The surface covered by this nanobody lies on a MoaD/ThiS family protein from the TACK group, and takes in two strands, one side of a helix and nearby loops.

Target: MREPATTDEIYVKVKFTSYLRDLIGRSDAIMKMKDGASVNDLMEILWEKWPIIGKMDLHGEGPIIILLNGKPVGRSVKLNDGDEVELIPPATGG

Starting nanobody: EVQLVESGGGLVQAGGSLRLSCAASGFTLRINDAYWYRQAPGKEREWVAAIRRRRRPTYADSVKGRFTISRDNSKNTVYLQMNSLKPEDTAVYYCNVEVVDGYGVLDDYWGQGTQVTVSS

Modelled complex:
Amino acid sequence: MREPATTDEIYVKVKFTSYLRDLIGRSDAIMKMKDGASVNDLMEILWEKWPIIGKMDLHGEGPIIILLNGKPVGRSVKLNDGDEVELIPPATGG
Amino acid sequence: EVQLVESGGGLVQAGGSLRLSCAASGFTLRINDAYWYRQAPGKEREWVAAIRRRRRPTYADSVKGRFTISRDNSKNTVYLQMNSLKPEDTAVYYCNVEVVDGYGVLDDYWGQGTQVTVSS
């Protein structure tokens, strides 16, 4: 017997802002993740799917700002079902 | 990349049956939710049936009791069994699926449509 999927999985919306939309080729994505996943877990998946994000974020050490439901957060924060995560890329130089 | 191949349409007399199939293909592909829509000539596209993850199938009132949506996850295929067909069921039938890739990204795909014609 399989466990009910409602207790195992969460859905997170990722919004690509600014010039990320053009680089990725879409404005957002819905991500199906395991319950208990963190922002860092999400970022690692995004780096694998879209390597340009990984390069830009220096694989976790870089300047991409992460908003969770409109609020800046650290990467160890746990995600919940229905969360919205915005990626704000670094400003292009001056 | 997901491809949808629809089949099973054709010409049938009123009272007859047809089974539509919508096969999804692609690497690490899983159907999350699936829908059937139809569009009769000169009409807007209308929803017919849905099979959503962890929910009972749902149907438009015009087809309840006559149509059954189902899926076979081992074949990555969604079906619409259409019984007791009526001339007003004549339409192009489209499947619409949400799929999940190997990274957990959900995407929406549409088939190209299959014609169903019910003669009186």

All structures and effects here come from comparing computed models, not from measurement. Numbering is sequential along each chain, with no antibody scheme. Every substitution is made in the binder's template, the best design so far.

## Mutant 1

Is Y103E predicted to outperform the template at binding?

Result: No, it falls far short. Tyr103 in CDR3 rests against the target helix at Ile45, Glu48 and Lys49, whereas the mutant cannot be placed reliably. Glutamate probably offers too little packing surface and may repel target Glu48.

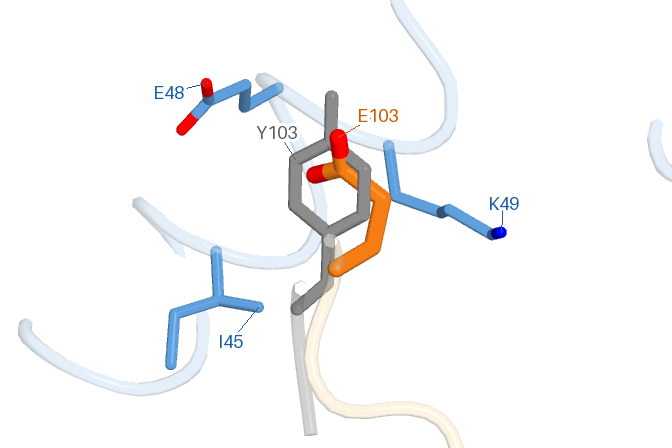
Y103E beside target Ile45, Glu48 and Lys49, with the old side chain gray, the new one orange and target residues blue. Throughout, dashed lines are the polar contacts of just the one model drawn; the discussion ignores those that don't recur across predictions.

## Mutant 2

Is R53S/L106V a poorer predicted binder than the template?

Result: No, a better one, and it becomes the template. In CDR2, Ser53 gives up arginine's bonds to target Glu9 and Tyr11 but escapes a like charge, target Lys32. In CDR3, Val106 keeps leucine's packing and its backbone hydrogen bond to target Ile30, while binder Glu98 now reaches target Tyr11. Either substitution could be responsible.

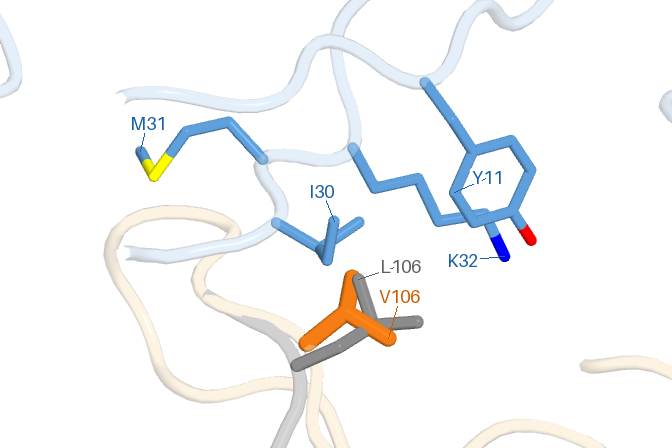
L106V among target Tyr11, Ile30, Met31 and Lys32.

## Mutant 3

How does Y103M affect predicted affinity?

Result: Affinity decreases. Binder Tyr103 packs against target Glu48 and Lys49, but methionine yields no dependable pose. A flexible, nonpolar chain seems a poor substitute for the flat ring.

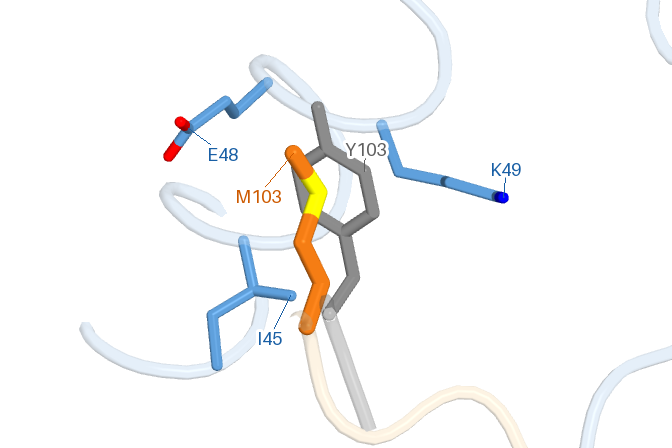
Y103M near target Ile45, Glu48 and Lys49.

## Mutant 4

Suppose T58I/V105D were introduced. What would happen to predicted binding?

Result: It would weaken sharply, leaving the pose uncertain. In CDR2, isoleucine lacks the hydroxyl of Thr58, which hydrogen-bonds to target Glu3. In CDR3, aspartate puts a charge where Val105 nestles against target Met31 and Lys49. Either could be costly.

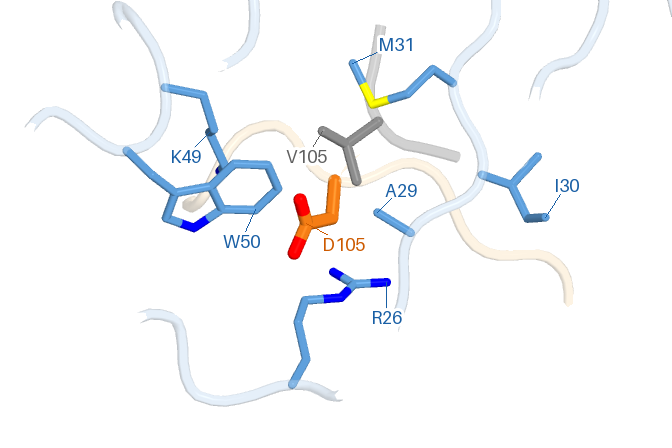
V105D, laid onto the template's pose, near target Met31, Lys49 and Trp50.

## Mutant 5

What does R55Y/D107E mean for predicted target engagement?

Result: Probably no change, so the template stays. In CDR2, Arg55 pairs with target Asp8 and packs against Thr6, whereas tyrosine only grazes that loop. In CDR3, Glu107 preserves aspartate's salt bridge to target Arg26. The bridge to Asp8 appears dispensable.

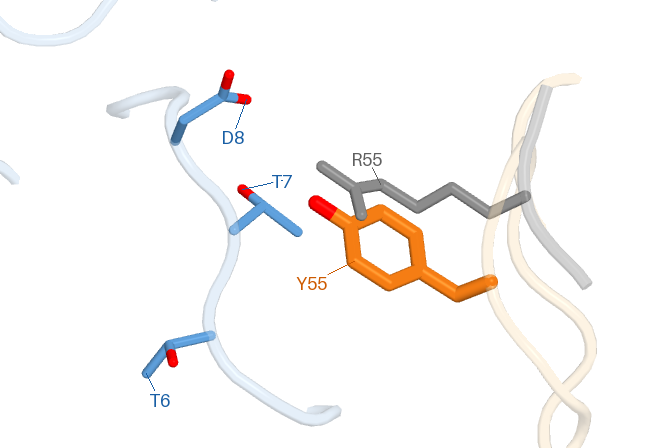
R55Y beside target Thr6, Thr7 and Asp8.

## Mutant 6

With T58I/Y103I, would the modelled complex be more or less stable?

Result: Much less stable. No trustworthy pose emerges once the binder loses both the threonine that bonds to target Glu3 and the ring that lies on target Glu48 and Lys49. Both T58I mutants fare badly, but neither isolates that substitution.

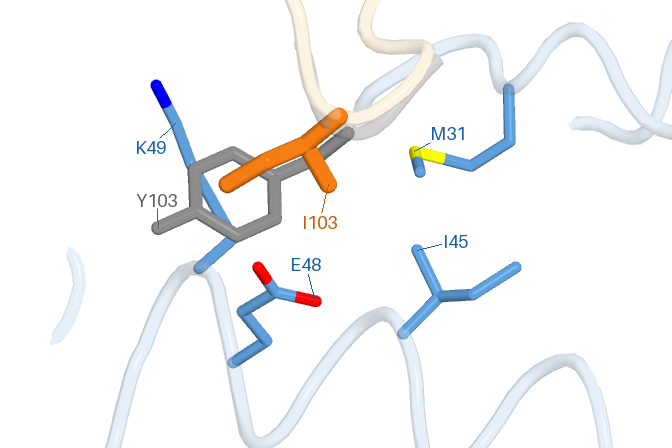
Y103I near target Met31, Ile45, Glu48 and Lys49.

## Mutant 7

Should D33M/V106R outperform the template in predicted binding?

Result: No, it underperforms. In CDR1, Met33 forfeits aspartate's salt bridge to target Lys32. Binder Arg106 keeps the backbone bond to target Ile30 but stops packing against Lys32, and binder Glu98 loses target Tyr11. Removing an acid and adding a base probably suits this lysine poorly.

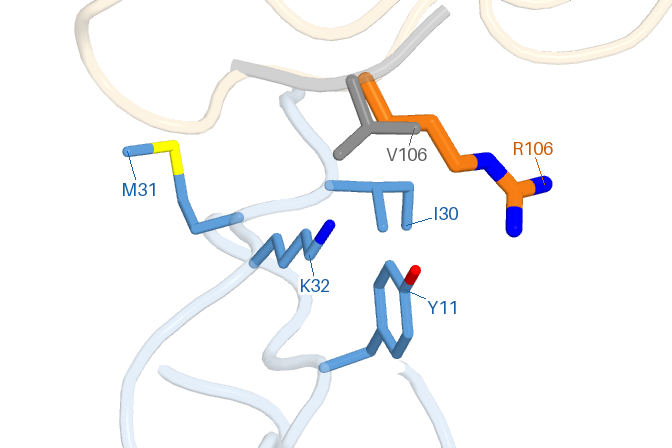
V106R among target Tyr11, Ile30, Met31 and Lys32.

## Mutant 8

Is V99I/D108Y expected to be a poorer binder than the template?

Result: No, a better binder, and both CDR3 substitutions are carried forward. Position 99 has no lasting target contact with either side chain. Binder Tyr108 trades a salt bridge with target Arg2 for a light touch on Tyr11 and Ile30. These contacts do not explain the gain.

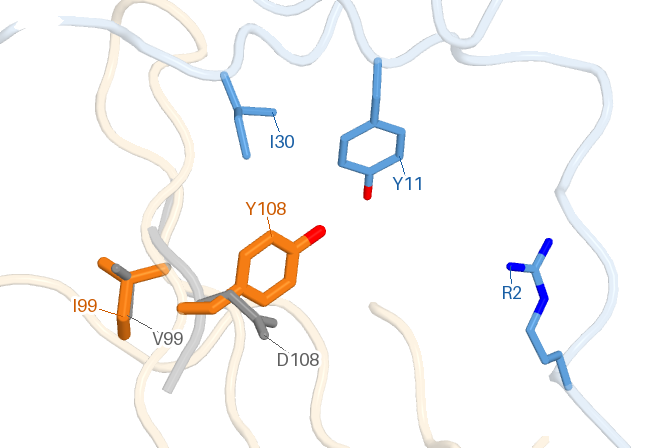
V99I/D108Y with target Arg2, Tyr11 and Ile30.

## Mutant 9

What effect does V100P/Y103I have on computed affinity?

Result: Affinity decreases. In CDR3, Pro100 loses valine's packing against target Lys32, although Ile103 still lies on target Glu48 and Lys49 and binder Val105 reaches target Trp50. Proline's constrained backbone, the missing ring or both may be the cause.

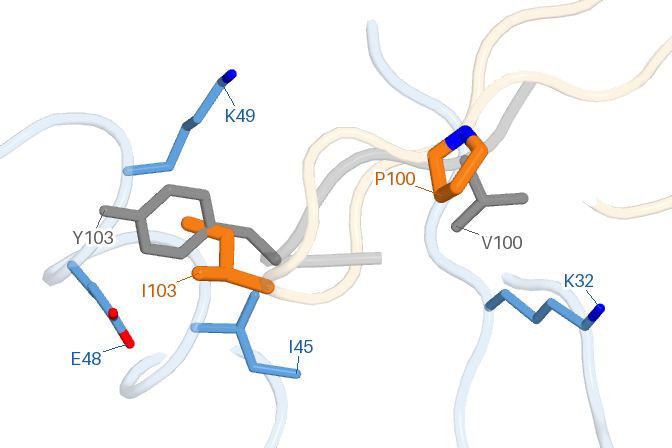
V100P/Y103I with target Lys32, Ile45, Glu48 and Lys49.

## Mutant 10

If E98G/V105I were introduced, how would predicted binding respond?

Result: It would change little, and the template is kept. Binder Gly98 drops glutamate's bonds to target Tyr11 and Lys32, and binder Trp47 and Arg52 let go of target Glu3. Perhaps in compensation, binder Asn32 hydrogen-bonds to Tyr11 and Lys32, and the larger Ile105 extends to target Trp50.

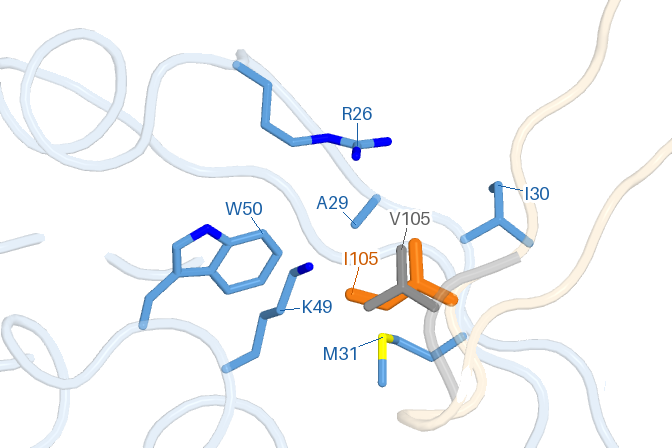
V105I near target Met31, Lys49 and Trp50.

## Mutant 11

Predict the consequence of I31D for target engagement.

Result: Probably stronger engagement, making this the new template. Neither side chain at this CDR1 position touches the target steadily, so contacts offer no explanation. An indirect effect on loop shape is possible.

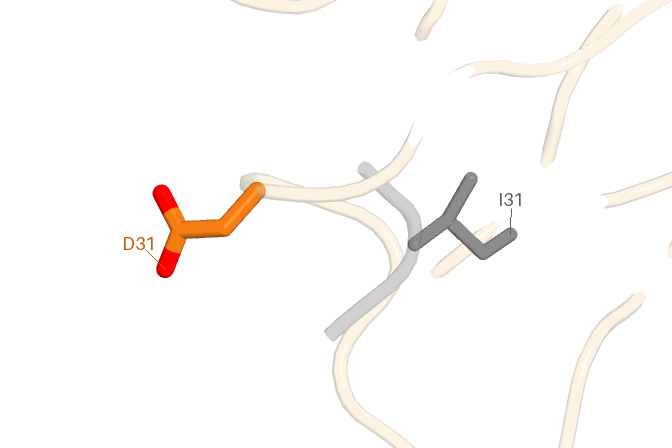
I31D, with the old binder laid onto the new pose and no target residue close enough to draw.

## Mutant 12

Would R30G make the modelled complex more or less stable?

Result: About equally stable, so Arg30 stays. In this template the CDR1 arginine has no persistent target contact, and neither does glycine, so there is apparently little to lose.

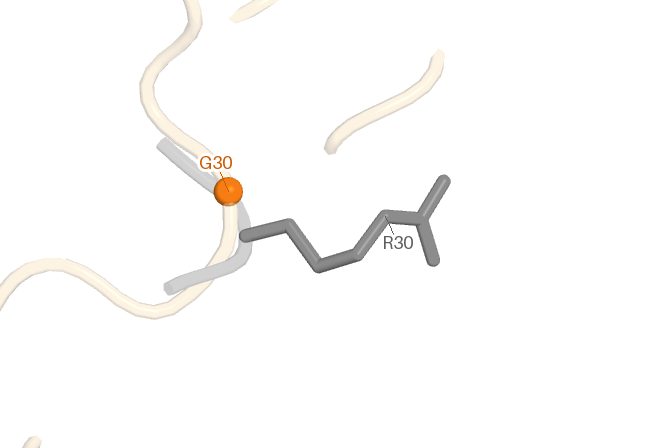
R30G, with no target residue near enough to show.

## Mutant 13

Is E98Y/Y108E predicted to bind better than the template?

Result: No, far worse. Binder Tyr98 abandons target Tyr11 and Lys32 and merely brushes Met1, while binder Asp33 also loses Lys32. The template's Tyr108 now packs against and hydrogen-bonds to target Arg2, but glutamate makes no stable contact despite its complementary charge. The losses may add up.

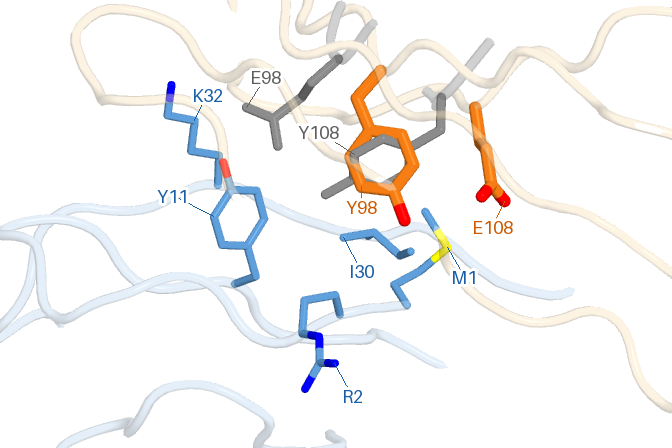
E98Y/Y108E with target Met1, Arg2, Tyr11 and Lys32.

## Mutant 14

Does G104D/Y108V give a poorer predicted binder?

Result: Yes, much poorer. In CDR3, Gly104 makes a backbone hydrogen bond with target Lys32, which aspartate exchanges for salt bridges to target Arg26 and Lys49. Binder Val108 loses target Arg2, the pose shifts, and binder Trp47 and Thr58 leave target Glu3. The new bridges apparently cannot offset these losses.

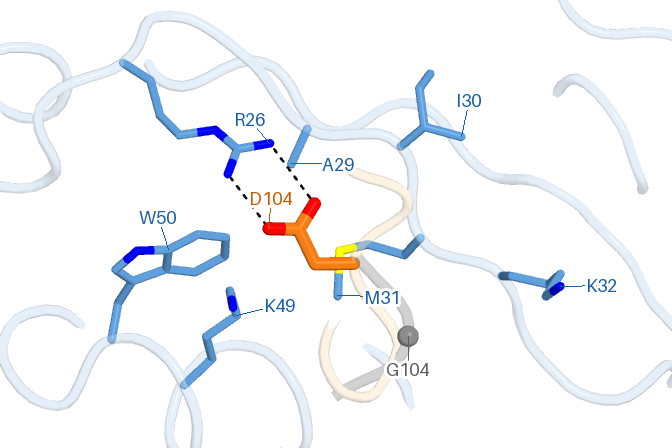
G104D near target Arg26, Met31, Lys32 and Lys49.

## Mutant 15

Evaluate the effect of Y35F/G104E on predicted affinity.

Result: Affinity drops steeply. In CDR1, Phe35 loses only tyrosine's faint contact with target Arg2 and Glu3. Binder Glu104 bridges to target Arg26 and Lys49, but the backbone bond to Lys32 passes to binder Tyr103, and neighbouring CDR3 packing rearranges. A side chain at 104 may push the loop out of register.

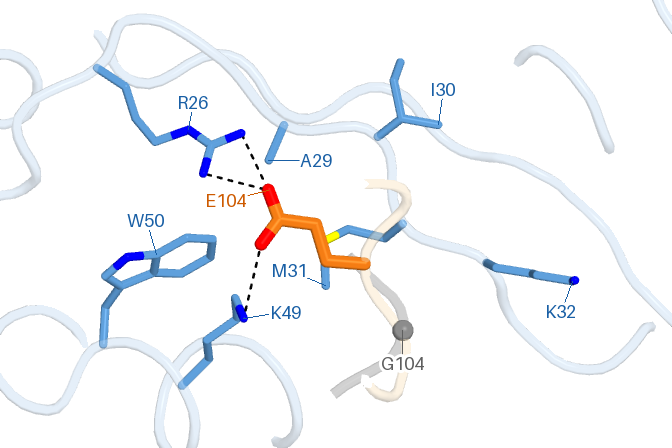
G104E near target Arg26, Ala29, Met31 and Lys49.

## Mutant 16

Suppose the binder carried V105P/Y108H. What would happen to predicted binding?

Result: It would weaken greatly. Binder Pro105 keeps valine's contacts and adds target Trp50, but binder Tyr103 slides from the helix to target Lys32, Met33 and Lys34, and binder Asp101 loses target Lys49. Binder His108 also releases target Arg2. Proline may distort CDR3, though its share is not isolated.

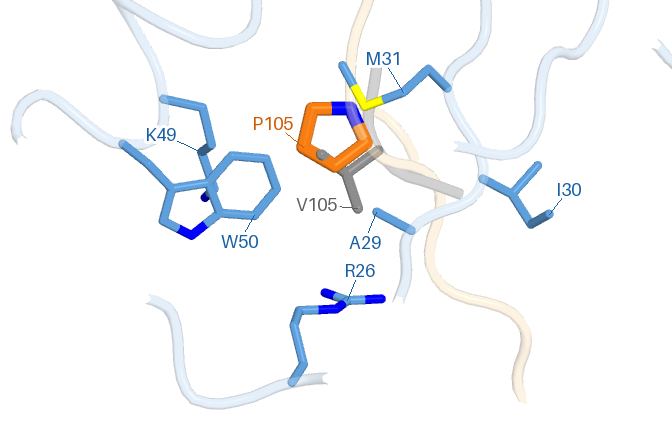
V105P near target Met31, Lys49 and Trp50.

## What the target wants

The best design is mutant 11, carrying I31D/R53S/V99I/L106V/D108Y. Its predicted binding is far better than the starting nanobody's, with moderate confidence in the modelled interface.

Final nanobody: EVQLVESGGGLVQAGGSLRLSCAASGFTLRDNDAYWYRQAPGKEREWVAAIRSRRRPTYADSVKGRFTISRDNSKNTVYLQMNSLKPEDTAVYYCNVEIVDGYGVVDYYWGQGTQVTVSS

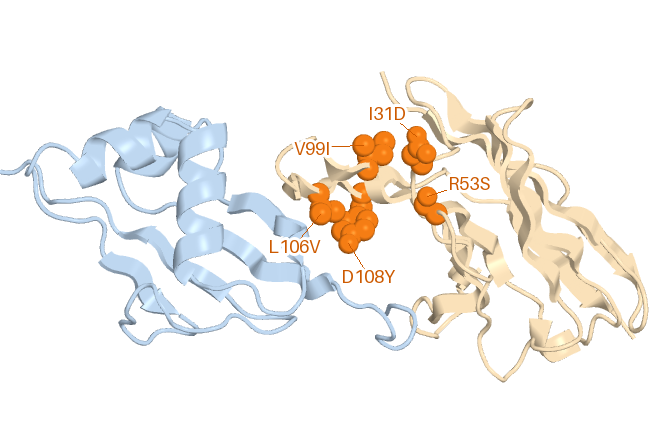
The final complex, with the target pale blue, the binder pale orange and side chains that differ from the start as orange spheres.

The predictions favor a CDR3 that pairs with the target strand, through backbone bonds from Gly104 to target Lys32 and from Val106 to target Ile30. They favor tyrosine at 103 against the helix, and compact nonpolar side chains at 100, 105 and 106. Binder acids meet the target lysines: Asp33 and Glu98 at Lys32, and Asp101 at Lys49, although Glu98 can be spared alongside V105I. Binder Trp47, Thr58 and Tyr108 hold the target's N-terminal loop. Positions 30, 55 and 107 appear more tolerant.

The clearest thing to avoid is glutamate or methionine at 103. On evidence from paired substitutions only, the predictions also disfavor acids at 104 or 105, proline at 100 or 105, arginine at 106, and replacing Asp33, Thr58 or Tyr108.